Researcher: The target is a glutaredoxin-like domain from Gammaproteobacteria: MGAELILYTREGCHLCEQMQRELVILKDWPEFQLRIVDIDEDPALRERFNEKVPVLTLGEDIICCHRLDRHGLAAALRPD

The starting antibody Fv, numbered sequentially along each chain, is: VH: EVQLQQSGPVLVKPGASVKISCKASGYDFTKHWMHWVRQSNGKSLEWIGRIYPGRSITSYKHNFKDKASLTVDKSSSTAYMELHSLTSEDSAVYYCAREDFDYWGQGTTLTVSS VL: QAVVTQESALTTSPGETVTLTCRSSTGAVADARSRNWVQEKPDHLFTGLIAGKNKRLPGVPARFSGSLIGDKAALTITGAQTEDEAIYFCALRYRLQFVFGGGTKLTVL

Modeller: All structures and binding outcomes here are computed predictions, not measurements.

Researcher: What happens with VH R55N and VH S56Y together?

Modeller: Predicted binding is greatly reduced. In CDR-H2, VH R55 originally hydrogen-bonds to the backbone of target L23, V24 and L26 and rests against V24 and F32. VH S56 touches target Q33 and pairs backbone to backbone with L34. The variant cannot be placed reliably, so contacts cannot tell us which substitution is responsible. The starting design stays.

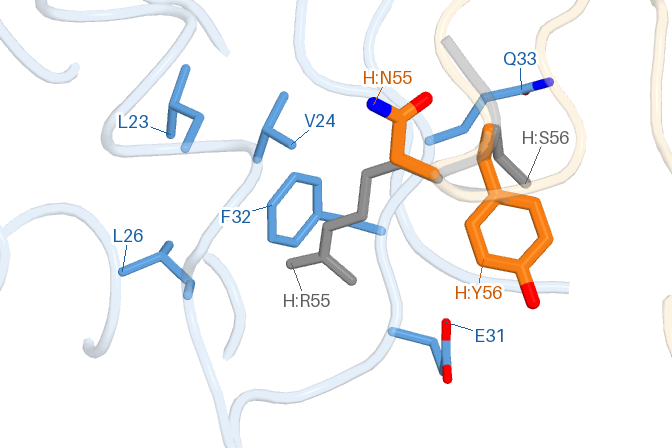
VH R55N and S56Y, overlaid on the earlier pose near target V24, F32 and Q33, with old side chains gray, new ones orange and target residues blue. Here and below, any dashes link polar atoms that lie close in one sampled model; some don't hold up in repeat predictions, and the text doesn't count them.

Researcher: And VH R55W alone?

Modeller: Predicted affinity falls sharply, and the substitution is dropped. No dependable binding arrangement emerges. Tryptophan offers plenty of surface, but probably cannot reproduce arginine's flexible reach and hydrogen bonding to the target backbone.

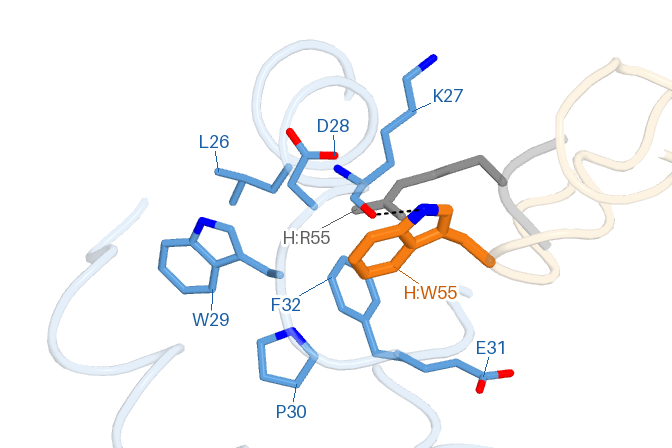
VH R55W with target L26, K27, W29 and F32.

Researcher: What about VH T58V with VL R95Y?

Modeller: The modelled interface improves greatly, making this the best design so far. VH V58 keeps threonine's backbone hydrogen bonds to target L34 and I36 and adds packing against Q33 and R35, plausibly because valine suits an extended strand.

In CDR-L3, VL R95 contacts target E11 and forms a salt bridge with D38. Tyrosine gives up that bridge, but lies against target R10, E11 and D38 and hydrogen-bonds to T9 and the R10 backbone. Elsewhere, VL Q97 loses its hydrogen bond to target E41. Both substitutions carry forward, though their shares of the gain are unknown.

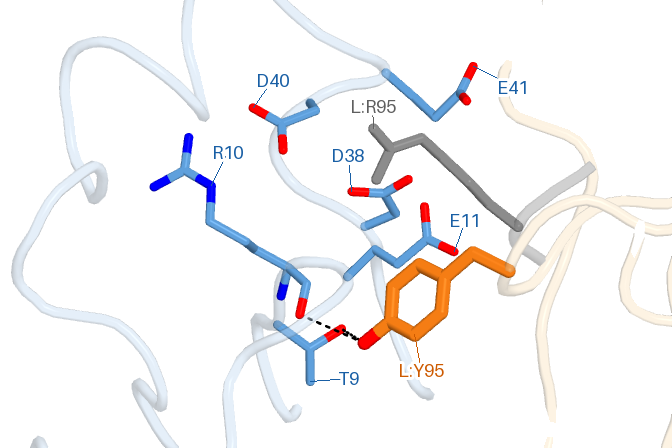
VL R95Y with target T9, R10, E11 and D38.

Researcher: On that background, how do VH R55F and VL R33I fare?

Modeller: The modelled interaction gets much weaker, so neither is kept. Phenylalanine cannot supply the hydrogen bond from VH R55 to the target V24 backbone, and isoleucine cannot replace the salt bridge from VL R33, in CDR-L1, to target E11. Either loss could matter, but the variant's placement is too uncertain to describe new contacts.

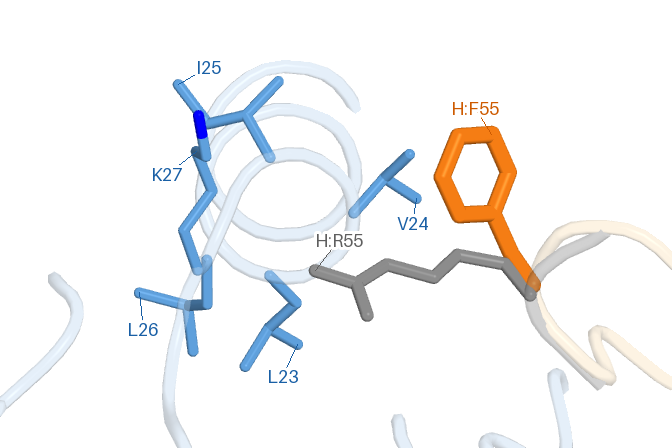
VH R55F, overlaid on the earlier pose beside target L23, V24 and L26.

Researcher: Suppose VH R55H is paired with VL Y95F?

Modeller: There is a large fall in predicted affinity, and the pair is set aside. VH H55 still touches target V24 but lacks the hydrogen bond to its backbone. VL F95 sits against target T9, R10, E11 and D38 without tyrosine's hydrogen bonds. Packing survives at both sites, which suggests that the polar contacts matter at one or both.

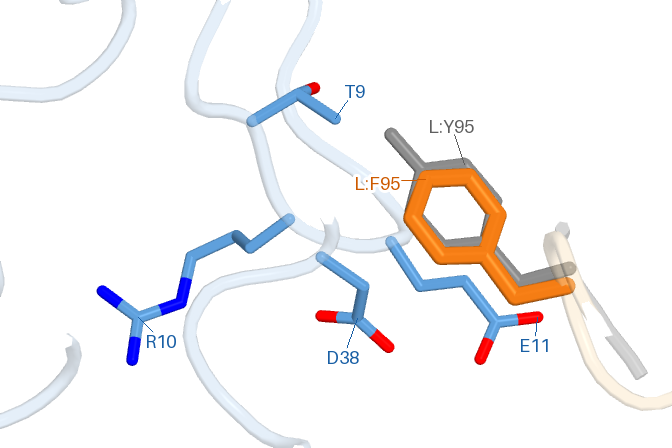
VL Y95F with target T9, R10, E11 and D38.

Researcher: What does VH R55E do?

Modeller: Predicted binding is much reduced, and arginine stays. The complex has no reliable geometry. Arginine donates a hydrogen bond to the target V24 backbone, whereas negatively charged glutamate would presumably be a poor partner for a carbonyl oxygen.

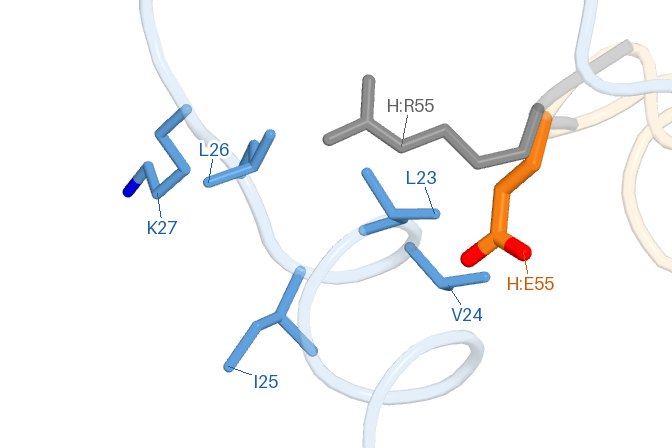
VH R55E, overlaid on the earlier pose near target V24, I25 and L26.

Researcher: And a small polar side chain, with VH R55S?

Modeller: The modelled interface deteriorates badly, so serine is not adopted. Where arginine both touches and hydrogen-bonds to target V24, serine makes no consistent contact with the target. Its hydroxyl can donate a hydrogen bond, but the side chain is probably too short.

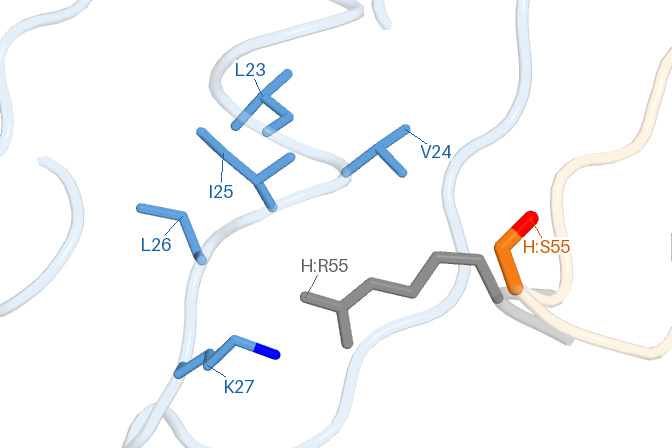
VH R55S with target L23, V24 and L26.

Researcher: How does VH R55N behave by itself?

Modeller: Predicted affinity falls steeply, leaving the best design so far in place. Asparagine only grazes target V24 and F32, and the hydrogen bond to the V24 backbone disappears. VL Y95 also loses its bond to the target R10 backbone, while new contact between VH I57 and target L34 does not compensate. VH position 55 seems to need arginine's combination of length, hydrogen-bond donors and perhaps charge.

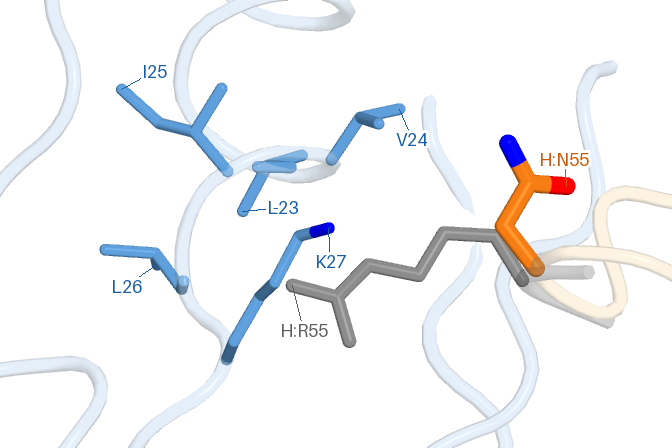
VH R55N with target V24, I25 and L26.

Researcher: What comes of VH S56N with VL Q97D?

Modeller: Predicted binding is improved, and both join the best design so far. VH N56 retains serine's contact with target Q33 and backbone pairing with L34, and adds a hydrogen bond to Q33. VH I57 also gains packing against target L34. VL Q97 only brushes target E41, and aspartate now puts a negative charge near that glutamate. This looks unfavorable, so the asparagine's amide may be the source of the gain, but neither substitution is isolated.

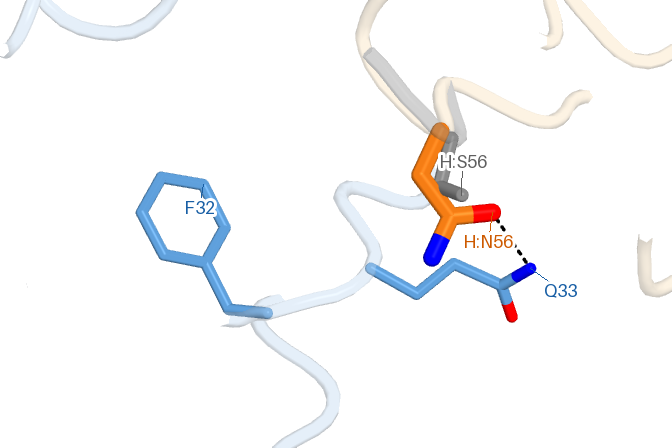
VH S56N with target F32 and Q33.

Researcher: What about VH N56G and VL L96H?

Modeller: The modelled interaction becomes far weaker, and both are discarded. Without a trustworthy pose, the reasons are tentative. Glycine removes the side chain that bonds to target Q33 and may loosen the paired backbone. Histidine puts a polar ring where VL L96 nestles against target I36 and D38.

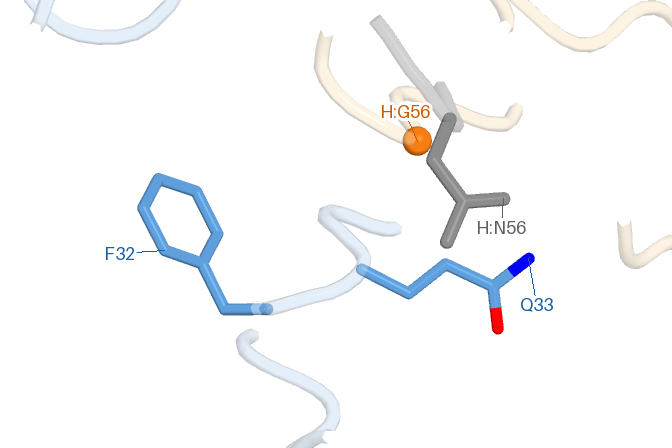
VH N56G with target F32 and Q33.

Researcher: And VL Y95S together with VL L96Y?

Modeller: Predicted affinity falls a long way, so neither carries forward. The variant has no well-defined position on the target. Serine removes the ring lying against target R10, E11 and D38, while tyrosine may be too bulky for leucine's place beside target I36. Either or both could be responsible.

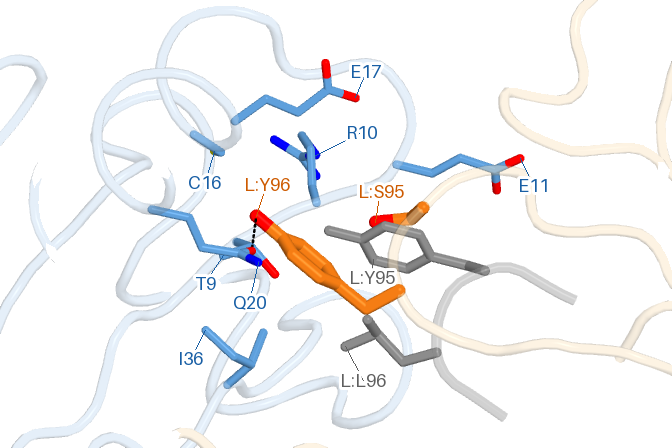
VL Y95S and L96Y with target T9, R10, E11 and I36.

Researcher: How about VH N56T with VH V58N?

Modeller: The modelled interface deteriorates markedly, and the pair is rejected. Backbone pairing with target L34 and I36 persists. However, VH T56 touches target Q33 without hydrogen-bonding to it, and VH N58 keeps contact with target R35 but loses Q33. VH R55 also stops packing against target V24. A new salt bridge from VH K74 to target E31 does not offset these changes. Side-chain fit appears to matter even with the backbone pairing intact.

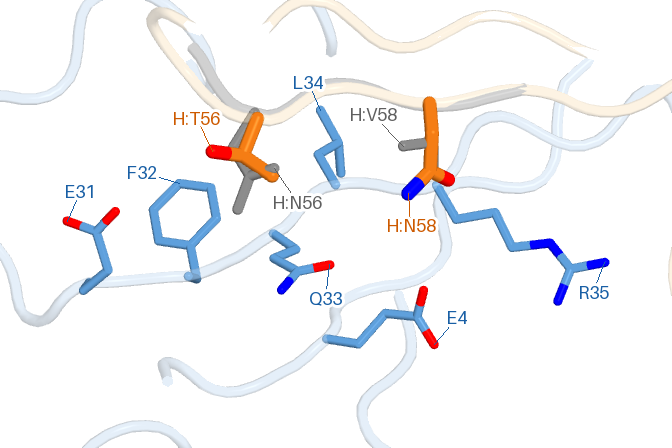
VH N56T and V58N with target Q33, L34 and R35.

Researcher: What is the effect of VH S59I?

Modeller: Predicted affinity rises, and this becomes the best design so far. Serine and isoleucine both make only glancing contact with target I36, so the contacts do not explain the gain. Isoleucine's preference for extended backbones might steady this stretch of CDR-H2, but that is conjecture.

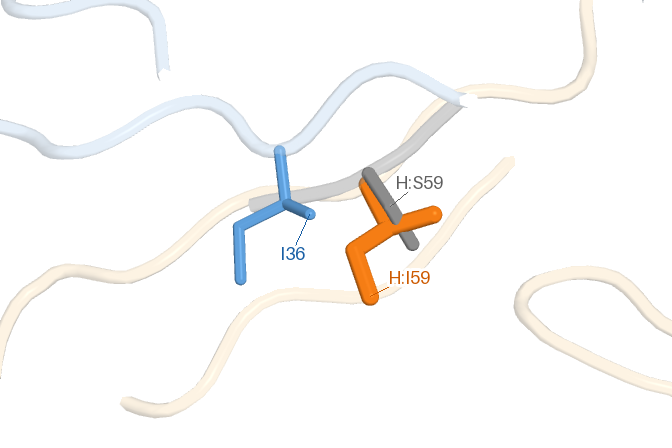
VH S59I with target I36.

Researcher: What happens with VL Y95K?

Modeller: Predicted binding is heavily reduced, so tyrosine stays. Lysine touches target E11 and forms a salt bridge with D38, much like the original arginine. It loses the hydrogen bonds to target T9 and the R10 backbone, along with packing against R10. Charge pairing seems to be worth less here than tyrosine's broad fit.

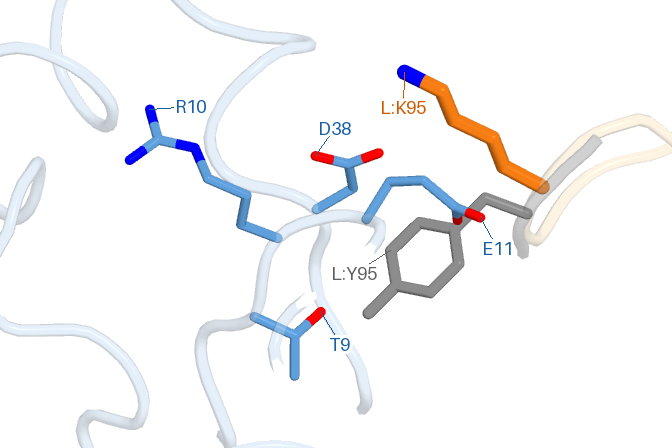
VL Y95K with target T9, R10, E11 and D38.

Researcher: And VL Y95F on its own?

Modeller: The modelled interaction gets weaker, though less drastically than with lysine, and the substitution is not kept. The ring lies against target T9, R10, E11 and D38, but the hydrogen bonds to T9 and the R10 backbone vanish. VH H62 gains a bond to the target E41 backbone without making up the difference. This suggests that tyrosine's hydroxyl contributes as well as its ring.

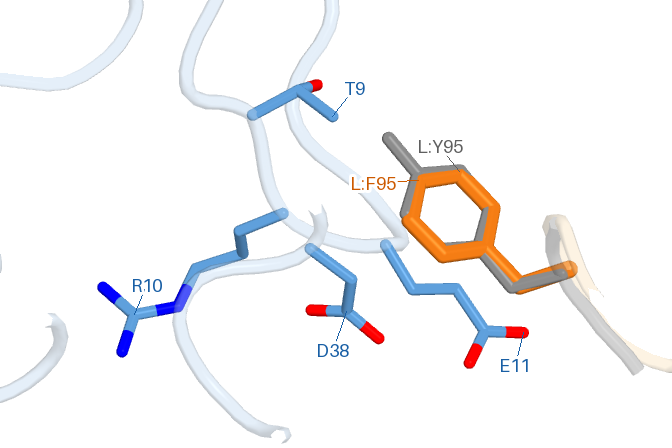
VL Y95F beside target T9, R10, E11 and D38.

Researcher: What does VL R33K do?

Modeller: Predicted binding is essentially unchanged, and arginine is retained. The salt bridge to target E11 disappears, and lysine finds no lasting target contact, so that bridge probably contributes little.

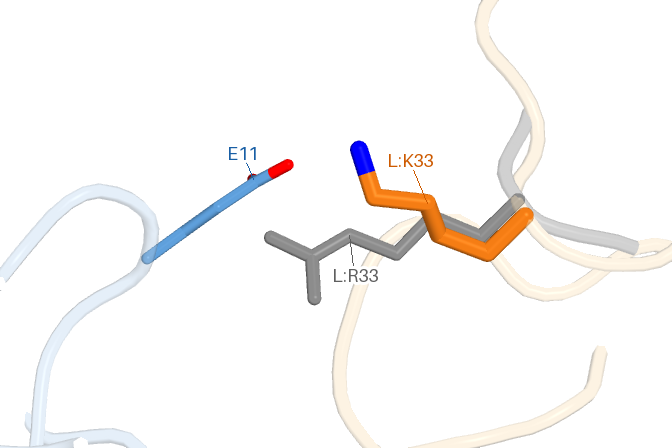
VL R33K with target E11.

Researcher: Which design is best overall?

Modeller: The one carrying VH S56N, T58V and S59I with VL R95Y and Q97D. Its predicted binding is greatly improved over the start, and its interface is modelled with confidence. Its sequence is: VH: EVQLQQSGPVLVKPGASVKISCKASGYDFTKHWMHWVRQSNGKSLEWIGRIYPGRNIVIYKHNFKDKASLTVDKSSSTAYMELHSLTSEDSAVYYCAREDFDYWGQGTTLTVSS VL: QAVVTQESALTTSPGETVTLTCRSSTGAVADARSRNWVQEKPDHLFTGLIAGKNKRLPGVPARFSGSLIGDKAALTITGAQTEDEAIYFCALRYYLDFVFGGGTKLTVL

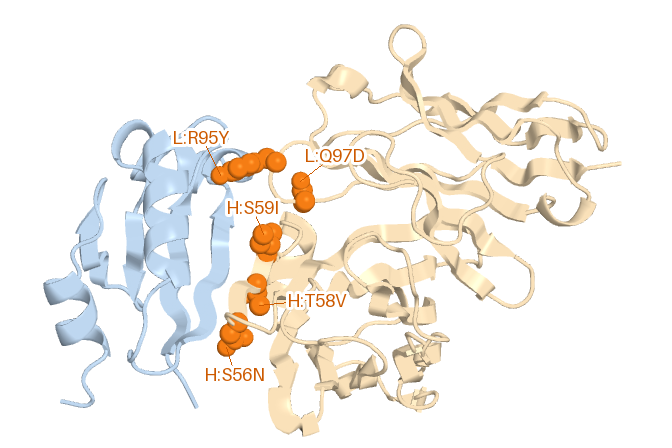
The whole final complex, with the target pale blue, the binder pale orange and side chains that differ from the start as orange spheres.

Researcher: So what does this target want from a binder?

Modeller: The predictions favor a CDR-H2 backbone paired with the target strand at L34 and I36. Along it, they favor asparagine at VH 56 to hydrogen-bond with target Q33 and valine at VH 58 to lie against Q33 and R35, although neither is assessed alone. Isoleucine at VH 59 helps for unclear reasons. VH I57 and VL L96 supply nonpolar contact around target I36.

The clearest preferences are arginine at VH 55, reaching the target backbone around helix residue V24, and tyrosine at VL 95, combining ring packing with hydrogen bonds to target T9 and R10. VL 33 tolerates lysine. The predictions argue against shorter, aromatic or acidic replacements at VH 55, and against removing the VL Y95 hydroxyl or trading its ring for a positive charge, even with acidic target residues close by.